The target is a lipocalin family protein from Kofleriaceae bacterium.

Target sequence: MSRLVRFAVAAALTPLALTAAACGDDPSPLLGVWQVTAHTANPAGCDAEGPAVAEPPFIKFIEGEFFGQEFVERVDCTSATMCDEGGNLFGELYTEDIPNGLRSSIYASSGDSTACVLSGSRADATIVNGVLRIEKRSYASGTLAGVTCEPETAEAMLATLPCVELEVTTGTKVD

Starting minibinder sequence: MDYKDYFISEYKVIYVKGRLIARALVRNPDDESDPSILNVMLPKITSDSDKERLERYAKNKLEEYKSFFERR

Here is the predicted structure of the unmutated complex.
């Protein structure tokens, strides 16, 4: 992390300001290209990492803006220089600060108050000692009755829902 | 059960109490008269100036979670 150079670059871009979409002005340490070193998935639960699964060889985090909300978007890459374009929004959108990184969260409900399935996922992208680690946990209830079947219920209850899948990606920065 | 064949017959993005929700009707092709309602809460967004991108994102997330719920 360059303390003064990063800060000075951000400040200099502010006076150049009349480019209102200054999406690179506040760089997250996540931004840039990472070589994927491992990718595992455990579809039977979250107590352990699962077996290795297919992965893109590289991923890229791109800073973007969507309806005035800044975010970091993950896109897949076939090489260090050949990446999907940002803004197509197929990737995870990271909007929440966590220690050493960012979180992407989604909440969902299916059914109605008599037969409702609540679910959600959290993908935590962190950097510790220069190593990227993305842990995506998926949560789902069984069929519930007597609940308000809306995504906000899933958000409120997420910690009590069974964790049903853990996906882990690790990587090293390409520079 | 063969719910891998279930499909989204219609969807929309709605704004409810400061949250954007993608809402879809998911139908069994063998009995389309009783759809299930799928809701996916999208990231918190303060503007709707790019509706095409929002709807594409919403469609992708609805399809992702339709497949997840079909397994459950």
């Amino acid at each position: 992390m360059s303390r003064l150079v990063r800060f000075a670059v951000a400040a200099a871009l502010t006076p150049l300001a009349l480019t209102a979409a200054a999406c690179g002005d506040d760089p997250s340490p996540l931004l840039g290209v990472w070589q994927v070193t491992a990718h595992t998935a455990n579809p039977a639960g979250c107590d352990a990492e699962g077996p290795a699964v297919a992965e893109p060889p590289f991923i890229k985090f791109i800073e973007g803006e969507f309806f005035g909300q800044e975010f970091v978007e993950r896109v897949d890459c076939t090489s260090a220089t050949m990446c999907d374009e940002g803004g197509n929004l197929f990737g995870e959108l990271y909007t929440e600060d966590i220690p050493n990184g960012l979180r992407s969260s989604i909440y969902a409900s299916s059914g109605d108050s008599t037969a409702c399935v609540l679910s959600g996922s959290r993908a935590d992208a962190t950097i510790v000692n220069g190593v990227l680690r993305i842990e995506k946990r998926s949560y789902a209830s069984g069929t519930l009755a007597g609940v308000t079947c809306e995504p906000e219920t899933a958000e409120a209850m997420l910690a009590t829902l069974p964790c049903v899948e853990l996906e882990v990606t690790t990587g090293t920065k390409v520079d | 059960m063969d719910y891998k064949d279930y499909f989204i017959s219609e969807y929309k993005v709605i704004y409810v109490k400061g949250r954007l929700i993608a809402r879809a009707l998911v139908r069994n092709p063998d009995d389309e008269s009783d759809p299930s309602i799928l809701n996916v809460m999208l990231p918190k967004i303060t503007s709707d100036s790019d509706k095409e991108r929002l709807e594409r994102y919403a469609k992708n997330k609805l399809e992702e979670y339709k497949s997840f719920f079909e397994r459950r």

All structures and outcomes described here are computed predictions, with no affinity measurement behind them.

## Round 1: D50L

The replacement D50L is predicted to destabilize the complex severely. D50 lies in a binder loop and only grazes the target's F66 and F67. A leucine might seem a better partner for these aromatic rings, but the variant cannot be placed reliably on the target. So slight an original contact does not explain the loss; the aspartate may help shape the loop or keep it exposed to water. The starting design remains the current lead.

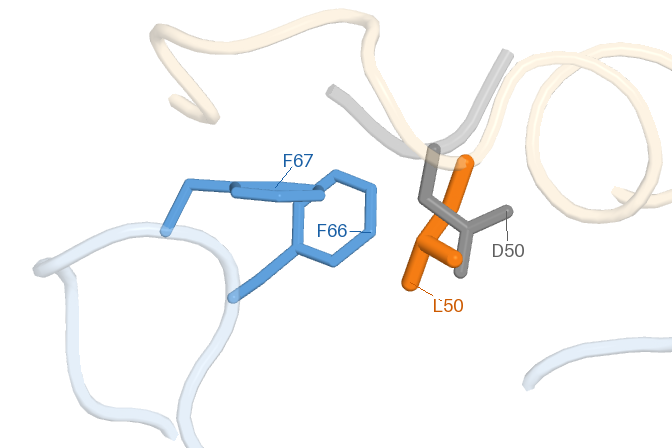
D50L beside target F66 and F67, with the old side chain in gray, the new one in orange and target residues in blue. Dashes in these pictures mark polar contacts in a single prediction; only those that persist from model to model count as bonds in the text.

## Round 2: V16R

With V16R, computed binding goes up sharply. V16, on the binder's first strand, has no consistent contact with the target, whereas arginine forms salt bridges with target E150 and E152. Its length and positive charge probably let it reach an acidic patch that valine leaves unused. The gain comes even though binder F68 loses its packing against target S119 and V164. V16R is carried forward in the current lead.

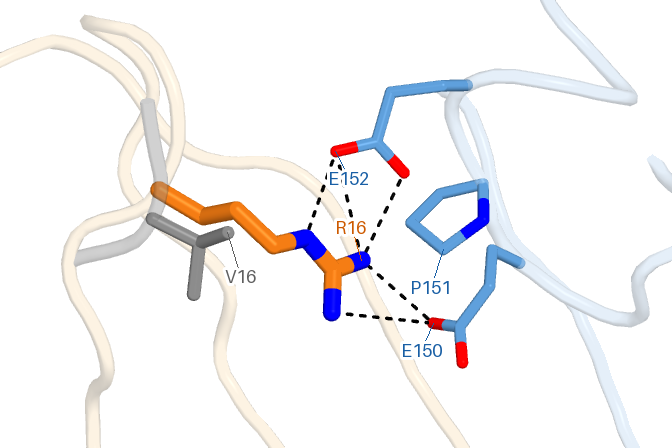
V16R with target E150, P151 and E152.

## Round 3: I37V, V40I and T46E

The combination of I37V, V40I and T46E ranks far lower than the current lead and is dropped. On the binder's third strand, position 37 keeps its backbone hydrogen bond to target G111. Position 40 stays in marginal contact with target I106, Y107 and A108, and the isoleucine also brushes P151. In the following loop, T46 hydrogen bonds to the backbone of target F67, but glutamate only skims that residue. Losing this bond is a plausible cost, although the outcome cannot be assigned to any one of the three replacements.

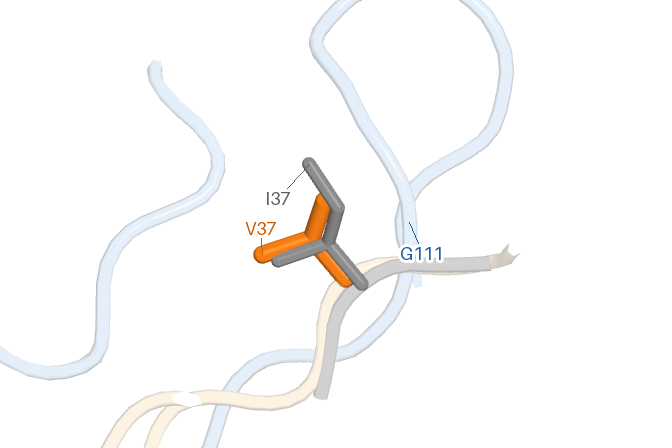
I37V, one of the three replacements, beside target G111.

## Round 4: M41L

M41L leaves computed binding essentially unchanged. M41, on the third strand, makes a backbone hydrogen bond with target Y107 and rests against Y107, P151 and E152. Leucine preserves all of these contacts and adds packing with E155. The two side chains are nonpolar and similar in volume, which likely makes them interchangeable here. The current lead retains methionine.

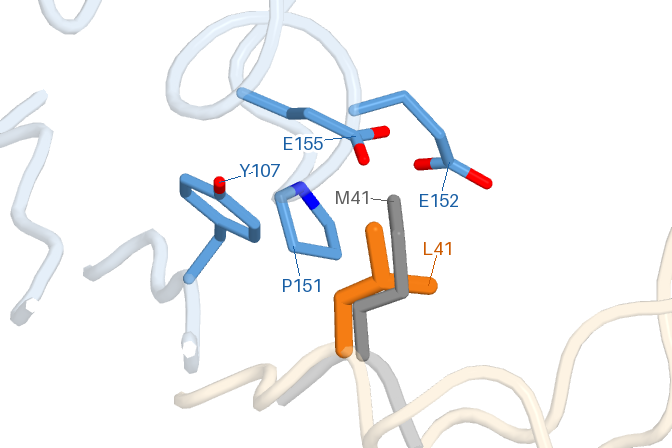
M41L among target Y107, P151, E152 and E155.

## Round 5: F69Y

The calculation disfavors F69Y. From the binder's helix, F69 packs against target A108, S110, V117 and S119, while tyrosine holds only S110 and V117. Binder F68 regains contact with S119, but binder R71 loses its salt bridge to target E165. The added hydroxyl may be hard to accommodate against this part of the target's sheet, displacing the ring and its neighbors. Phenylalanine stays.

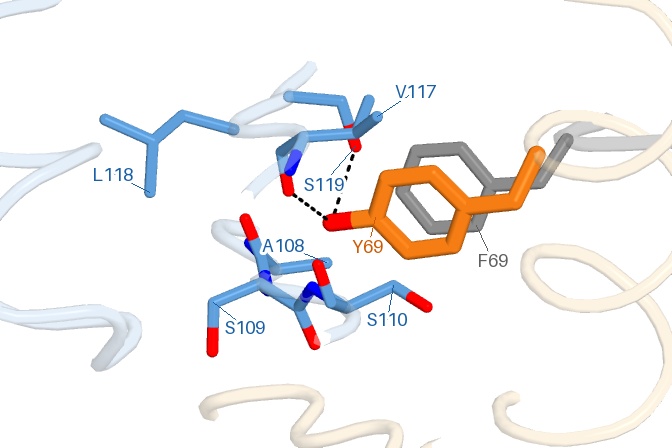
F69Y against target A108, S109, S110, V117, L118 and S119.

## Round 6: V40T

V40T is computed to be strongly unfavorable. V40, on the third strand, makes only glancing contact with target I106, Y107 and A108, yet the threonine variant has no dependable binding pose. Threonine has nearly the shape of valine, with a hydroxyl in place of one methyl group, so polarity is the likelier cause. The valine may provide nonpolar support for the strand that pairs with the target, a role its sparse contacts would not reveal. It is retained.

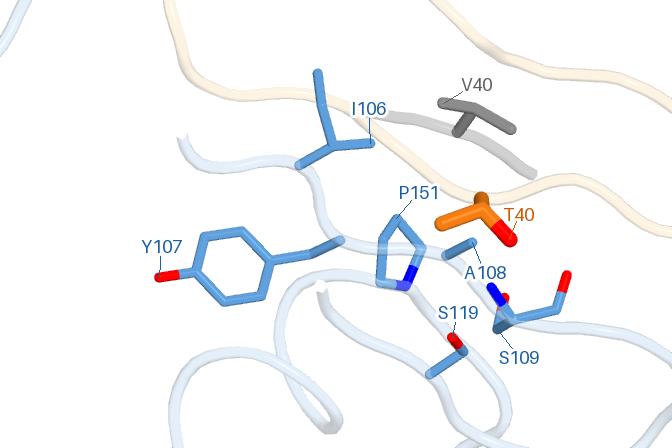
V40T laid onto the earlier design's pose, near target I106, Y107, A108, S109, S119 and P151.

## Round 7: M41F

Computed binding drops steeply with M41F. Methionine bonds through its backbone to target Y107 and fits against Y107, P151 and E152; with phenylalanine, the binder no longer settles into a well-defined position. Since leucine is tolerated here, the difficulty is probably the larger, rigid ring, which may not fit between the target's strand and helix. The current lead is unchanged.

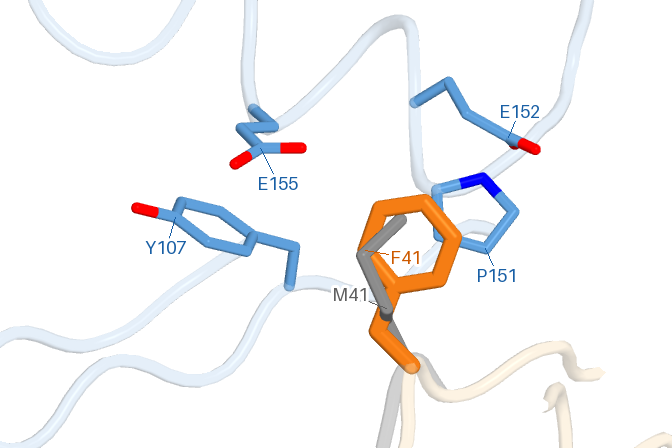
M41F with target Y107, P151, E152 and E155.

## Round 8: Y3E

The Y3E variant ranks far lower. Y3, in the binder's N-terminal loop, hydrogen bonds to target S110, and glutamate makes no lasting contact in its place. The far end of the binder also loosens: F68 loses target S138, F69 loses V117 and R72 loses V164. These changes suggest that the tyrosine both anchors the N-terminus and helps position the end of the helix, which a shorter, charged side chain cannot do. Y3 is kept.

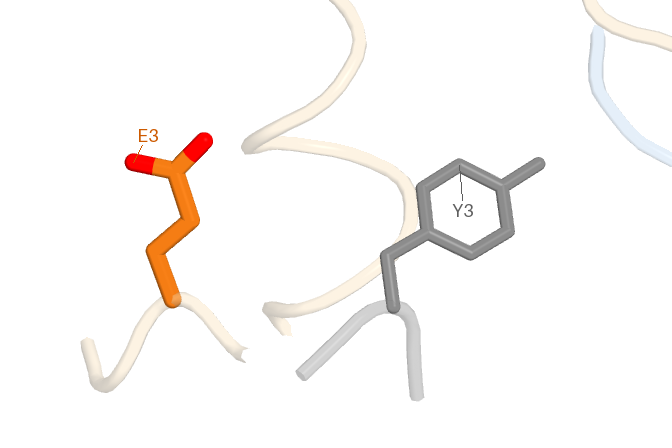
Y3E with the old binder laid onto the new pose, where no target residue is close enough to be drawn.

## Round 9: V26L

V26L is predicted to stabilize the complex. Position 26 is on the binder's second strand, and neither valine nor leucine has a persistent target contact. Elsewhere, binder M1 gains packing with target V117, I45 with Q69 and F68 with S119, while binder L54 loses target F66. The effect appears indirect, perhaps because the larger side chain adjusts the binder's internal packing. V26L joins V16R in the current lead.

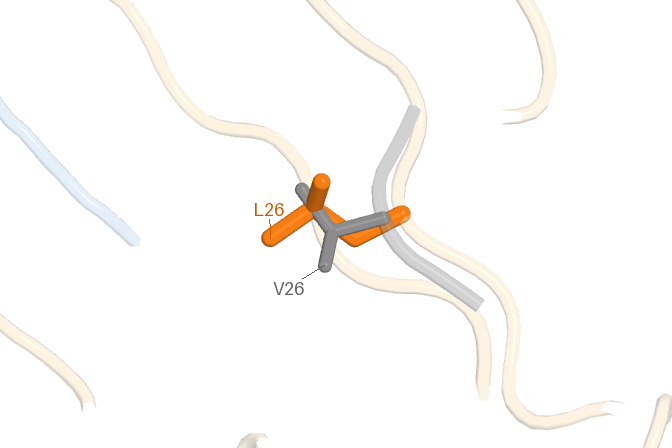
V26L, with no target residue near enough to be drawn.

## Round 10: I37F, L54R and F68N

Together, I37F, L54R and F68N are heavily disfavored by the calculation. Position 37 again keeps its backbone bond to target G111. In the helix, arginine at 54 packs against target F67, where leucine has no regular contact. Binder F68 covers target S119, S138, A140, V164 and E165, and the small, polar asparagine maintains none of these contacts.

Binder M1 and S47 gain contacts, but binder P43 loses target I106, F69 loses S109 and E64 loses its salt bridge to K136. Removal of the F68 ring is the most conspicuous change, though this round cannot separate it from the other two. None is carried forward.

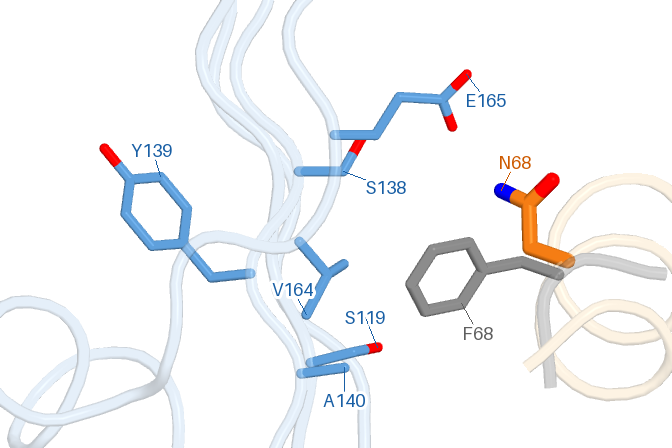
F68N, one of the three replacements, with target S119, S138, Y139, A140, V164 and E165.

## Round 11: K44G

K44G ranks about level with the current lead. K44, in the loop after the third strand, hydrogen bonds to target Q69 through its backbone, and glycine makes the same bond. Neighboring binder I45 loses its packing with Q69 at no evident cost. The lysine side chain therefore seems to contribute little, but its removal brings no gain and is not adopted.

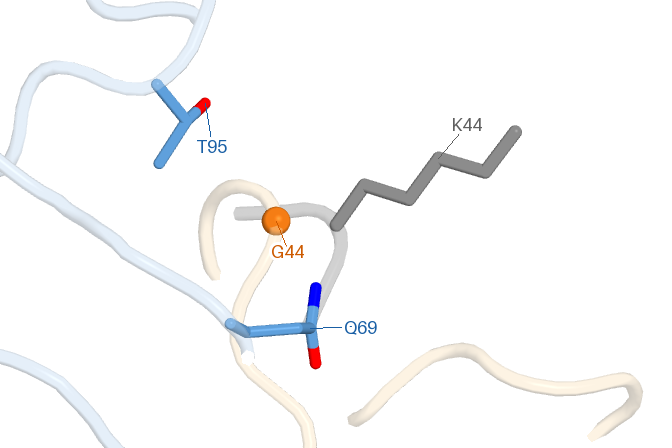
K44G near target Q69 and T95.

## Round 12: F68L

F68L is predicted to destabilize the complex substantially. Leucine at this helix position sustains none of the phenylalanine's contacts with target S119, S138, A140, V164 and E165. As in round 10, the contacts of binder E64 with target K136 and binder F69 with target S109 disappear, and binder I45 also loses Q69. New packing of binder L54 on target F66 and R72 on A140 does not compensate.

This single replacement shows that changing F68 alone is enough for a large predicted loss. Both leucine and asparagine fall short of the patch, suggesting that it needs the reach and flat face of a ring. F68 stays.

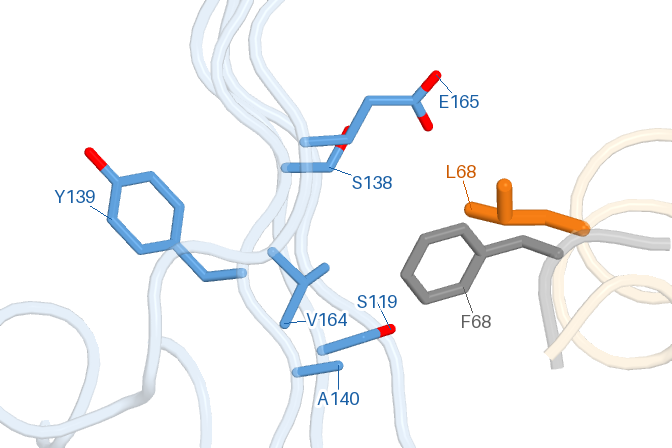
F68L with target S119, S138, Y139, A140, V164 and E165.

## Round 13: E64K

With E64K, computed binding goes down. E64, in the binder's helix, forms a salt bridge with target K136. Lysine cannot make that pair and has only a faint contact with target F90, while binder Y65 loses its hydrogen bond to target S121. The reversal probably costs both the attraction and some added repulsion from K136. The current lead keeps glutamate.

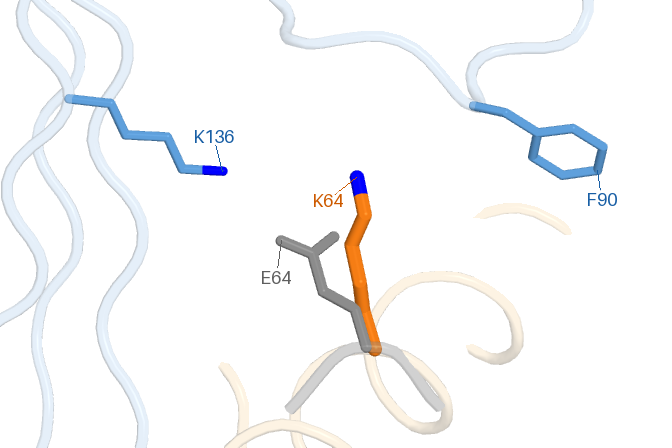
E64K with target F90 and K136.

## Round 14: T46S

T46S makes no appreciable difference to the ranking. In the current lead, this loop threonine only lightly touches target F67 and Q69, and serine does the same while also grazing F66. Serine keeps the hydroxyl and gives up a methyl group that apparently does little here. The replacement is not adopted in this round.

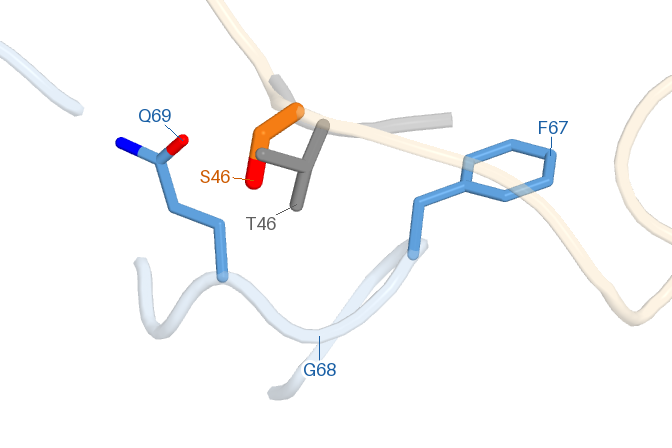
T46S beside target F67, G68 and Q69.

## Round 15: M41L, T46S and N60Q

The set of M41L, T46S and N60Q is computed to be favorable. L41 reproduces the methionine's backbone bond to target Y107 and its packing with Y107, P151, E152 and E155. S46 now packs against target F67, hydrogen bonds to that residue's backbone and uses its own backbone to bond with Q69. In the helix, N60 packs only against target F90, whereas the longer Q60 reaches L89 as well and hydrogen bonds to the F90 backbone.

Binder Y57 shifts from target L89 to F90, binder I45 loses Q69, and the salt bridge from binder E64 to target K136 disappears. M41L and T46S are each neutral alone, which makes N60Q a plausible contributor. However, it is not tested alone, and the new S46 contacts leave a joint effect possible. All three enter the current lead.

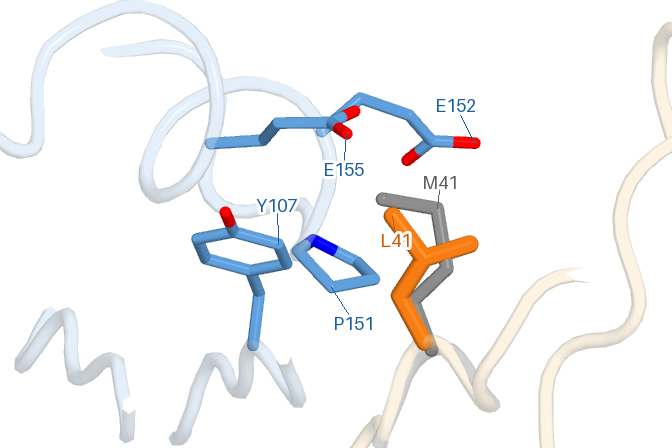
M41L, one of the three replacements, with target Y107, P151, E152 and E155.

## Round 16: Q60D

The Q60D variant ranks lower. Aspartate keeps the packing with target L89 but loses both the packing with F90 and the hydrogen bond to its backbone. Binder R56 moves from target F90 to N88, and binder R53 loses target F66. The salt bridge between binder E64 and target K136 returns without making up the difference. A longer, neutral amide that can donate a hydrogen bond seems to suit this nonpolar loop better than a short acid. Q60 is retained.

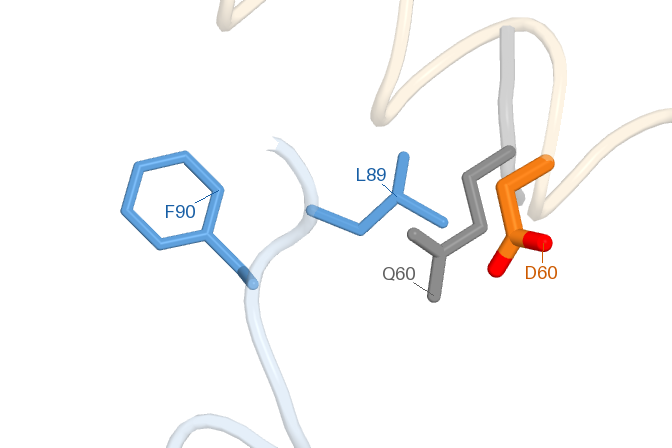
Q60D beside target L89 and F90.

## Round 17: Y65T

The calculation neither favors nor disfavors Y65T. Y65 packs from the helix against target I106 and A108, while threonine scarcely reaches them, and binder F69 also loses A108. The contacts do not explain why this reduced packing is tolerated. Position 65 appears to depend much less on its ring than position 68 does. With no predicted gain, tyrosine remains in the current lead.

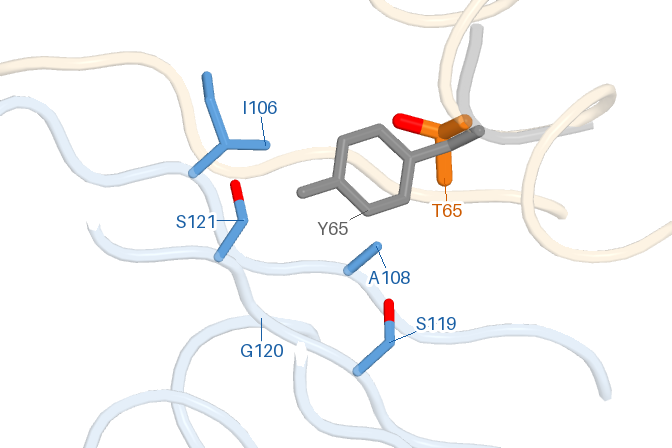
Y65T near target I106, A108, S119, G120 and S121.

## Round 18: R16H

R16H is predicted to destabilize the complex. The arginine's salt bridges with target E150 and E152 give way to a marginal contact between histidine and E152, and binder R23 loses its own bridge to E150. Histidine is shorter and mostly uncharged at neutral pH. Taken with the original valine, this suggests that the position needs both reach and a positive charge. R16 stays.

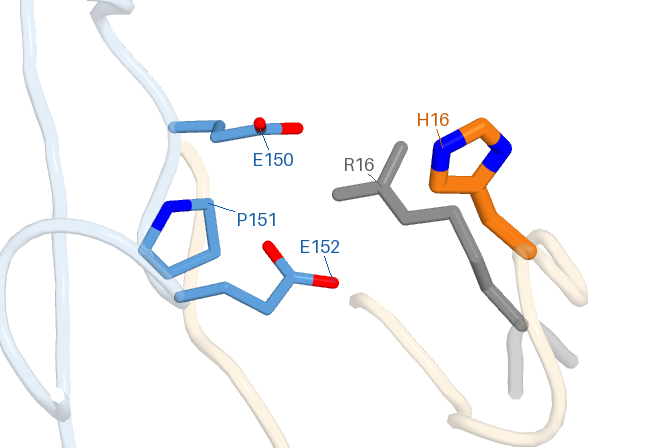
R16H with target E150, P151 and E152.

## The best design and what the target favors

The best design overall comes from round 15 and carries V16R, V26L, M41L, T46S and N60Q. It ranks far higher than the starting design, and its interface is predicted with confidence.

Final sequence: MDYKDYFISEYKVIYRKGRLIARALLRNPDDESDPSILNVLLPKISSDSDKERLERYAKQKLEEYKSFFERR

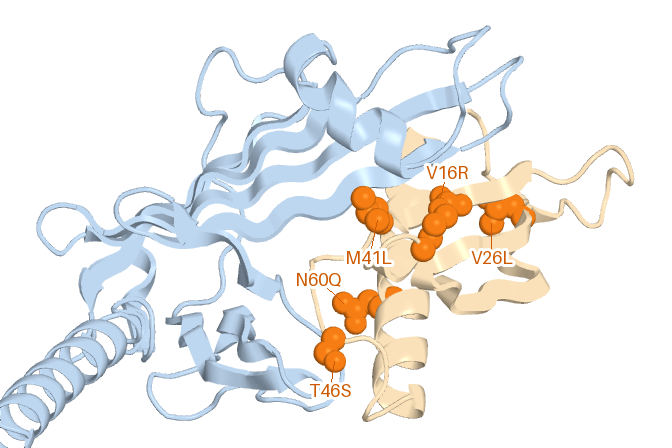
The whole final complex, with the target in pale blue, the binder in pale orange and the side chains that differ from the start as orange spheres.

The predictions favor a binder that pairs its third strand with the target, through backbone hydrogen bonds from binder positions 37, 39 and 41 to target G111, S109 and Y107. Along this strand, valine is preferred to polar threonine at 40, and position 41 accepts methionine or leucine but not the bulkier phenylalanine. The acidic patch of target E150, E152 and E155 favors long, positive side chains, supplied by binder R16, R19 and R23. Of these, R16 is tested directly and outranks both valine and histidine.

On the binder's helix, the calculation favors phenylalanine at 68, against target S138, A140, V164 and E165, and at 69, against A108, S110, V117 and S119. Leucine at 68 and tyrosine at 69 are replacements to avoid. Glutamine at 60 suits target L89 and F90 better than aspartate. Position 64 disfavors lysine, even though the best design does without the glutamate's salt bridge to target K136.

Around these main contacts, the predictions favor keeping binder Y3 against target S110 and accept serine or threonine at 46, beside target F67. Positions 44 and 65 tolerate smaller side chains. Residues with little or no target contact also matter: leucine is favored over valine at 26, while exchanging the loop aspartate at 50 for leucine is strongly disfavored.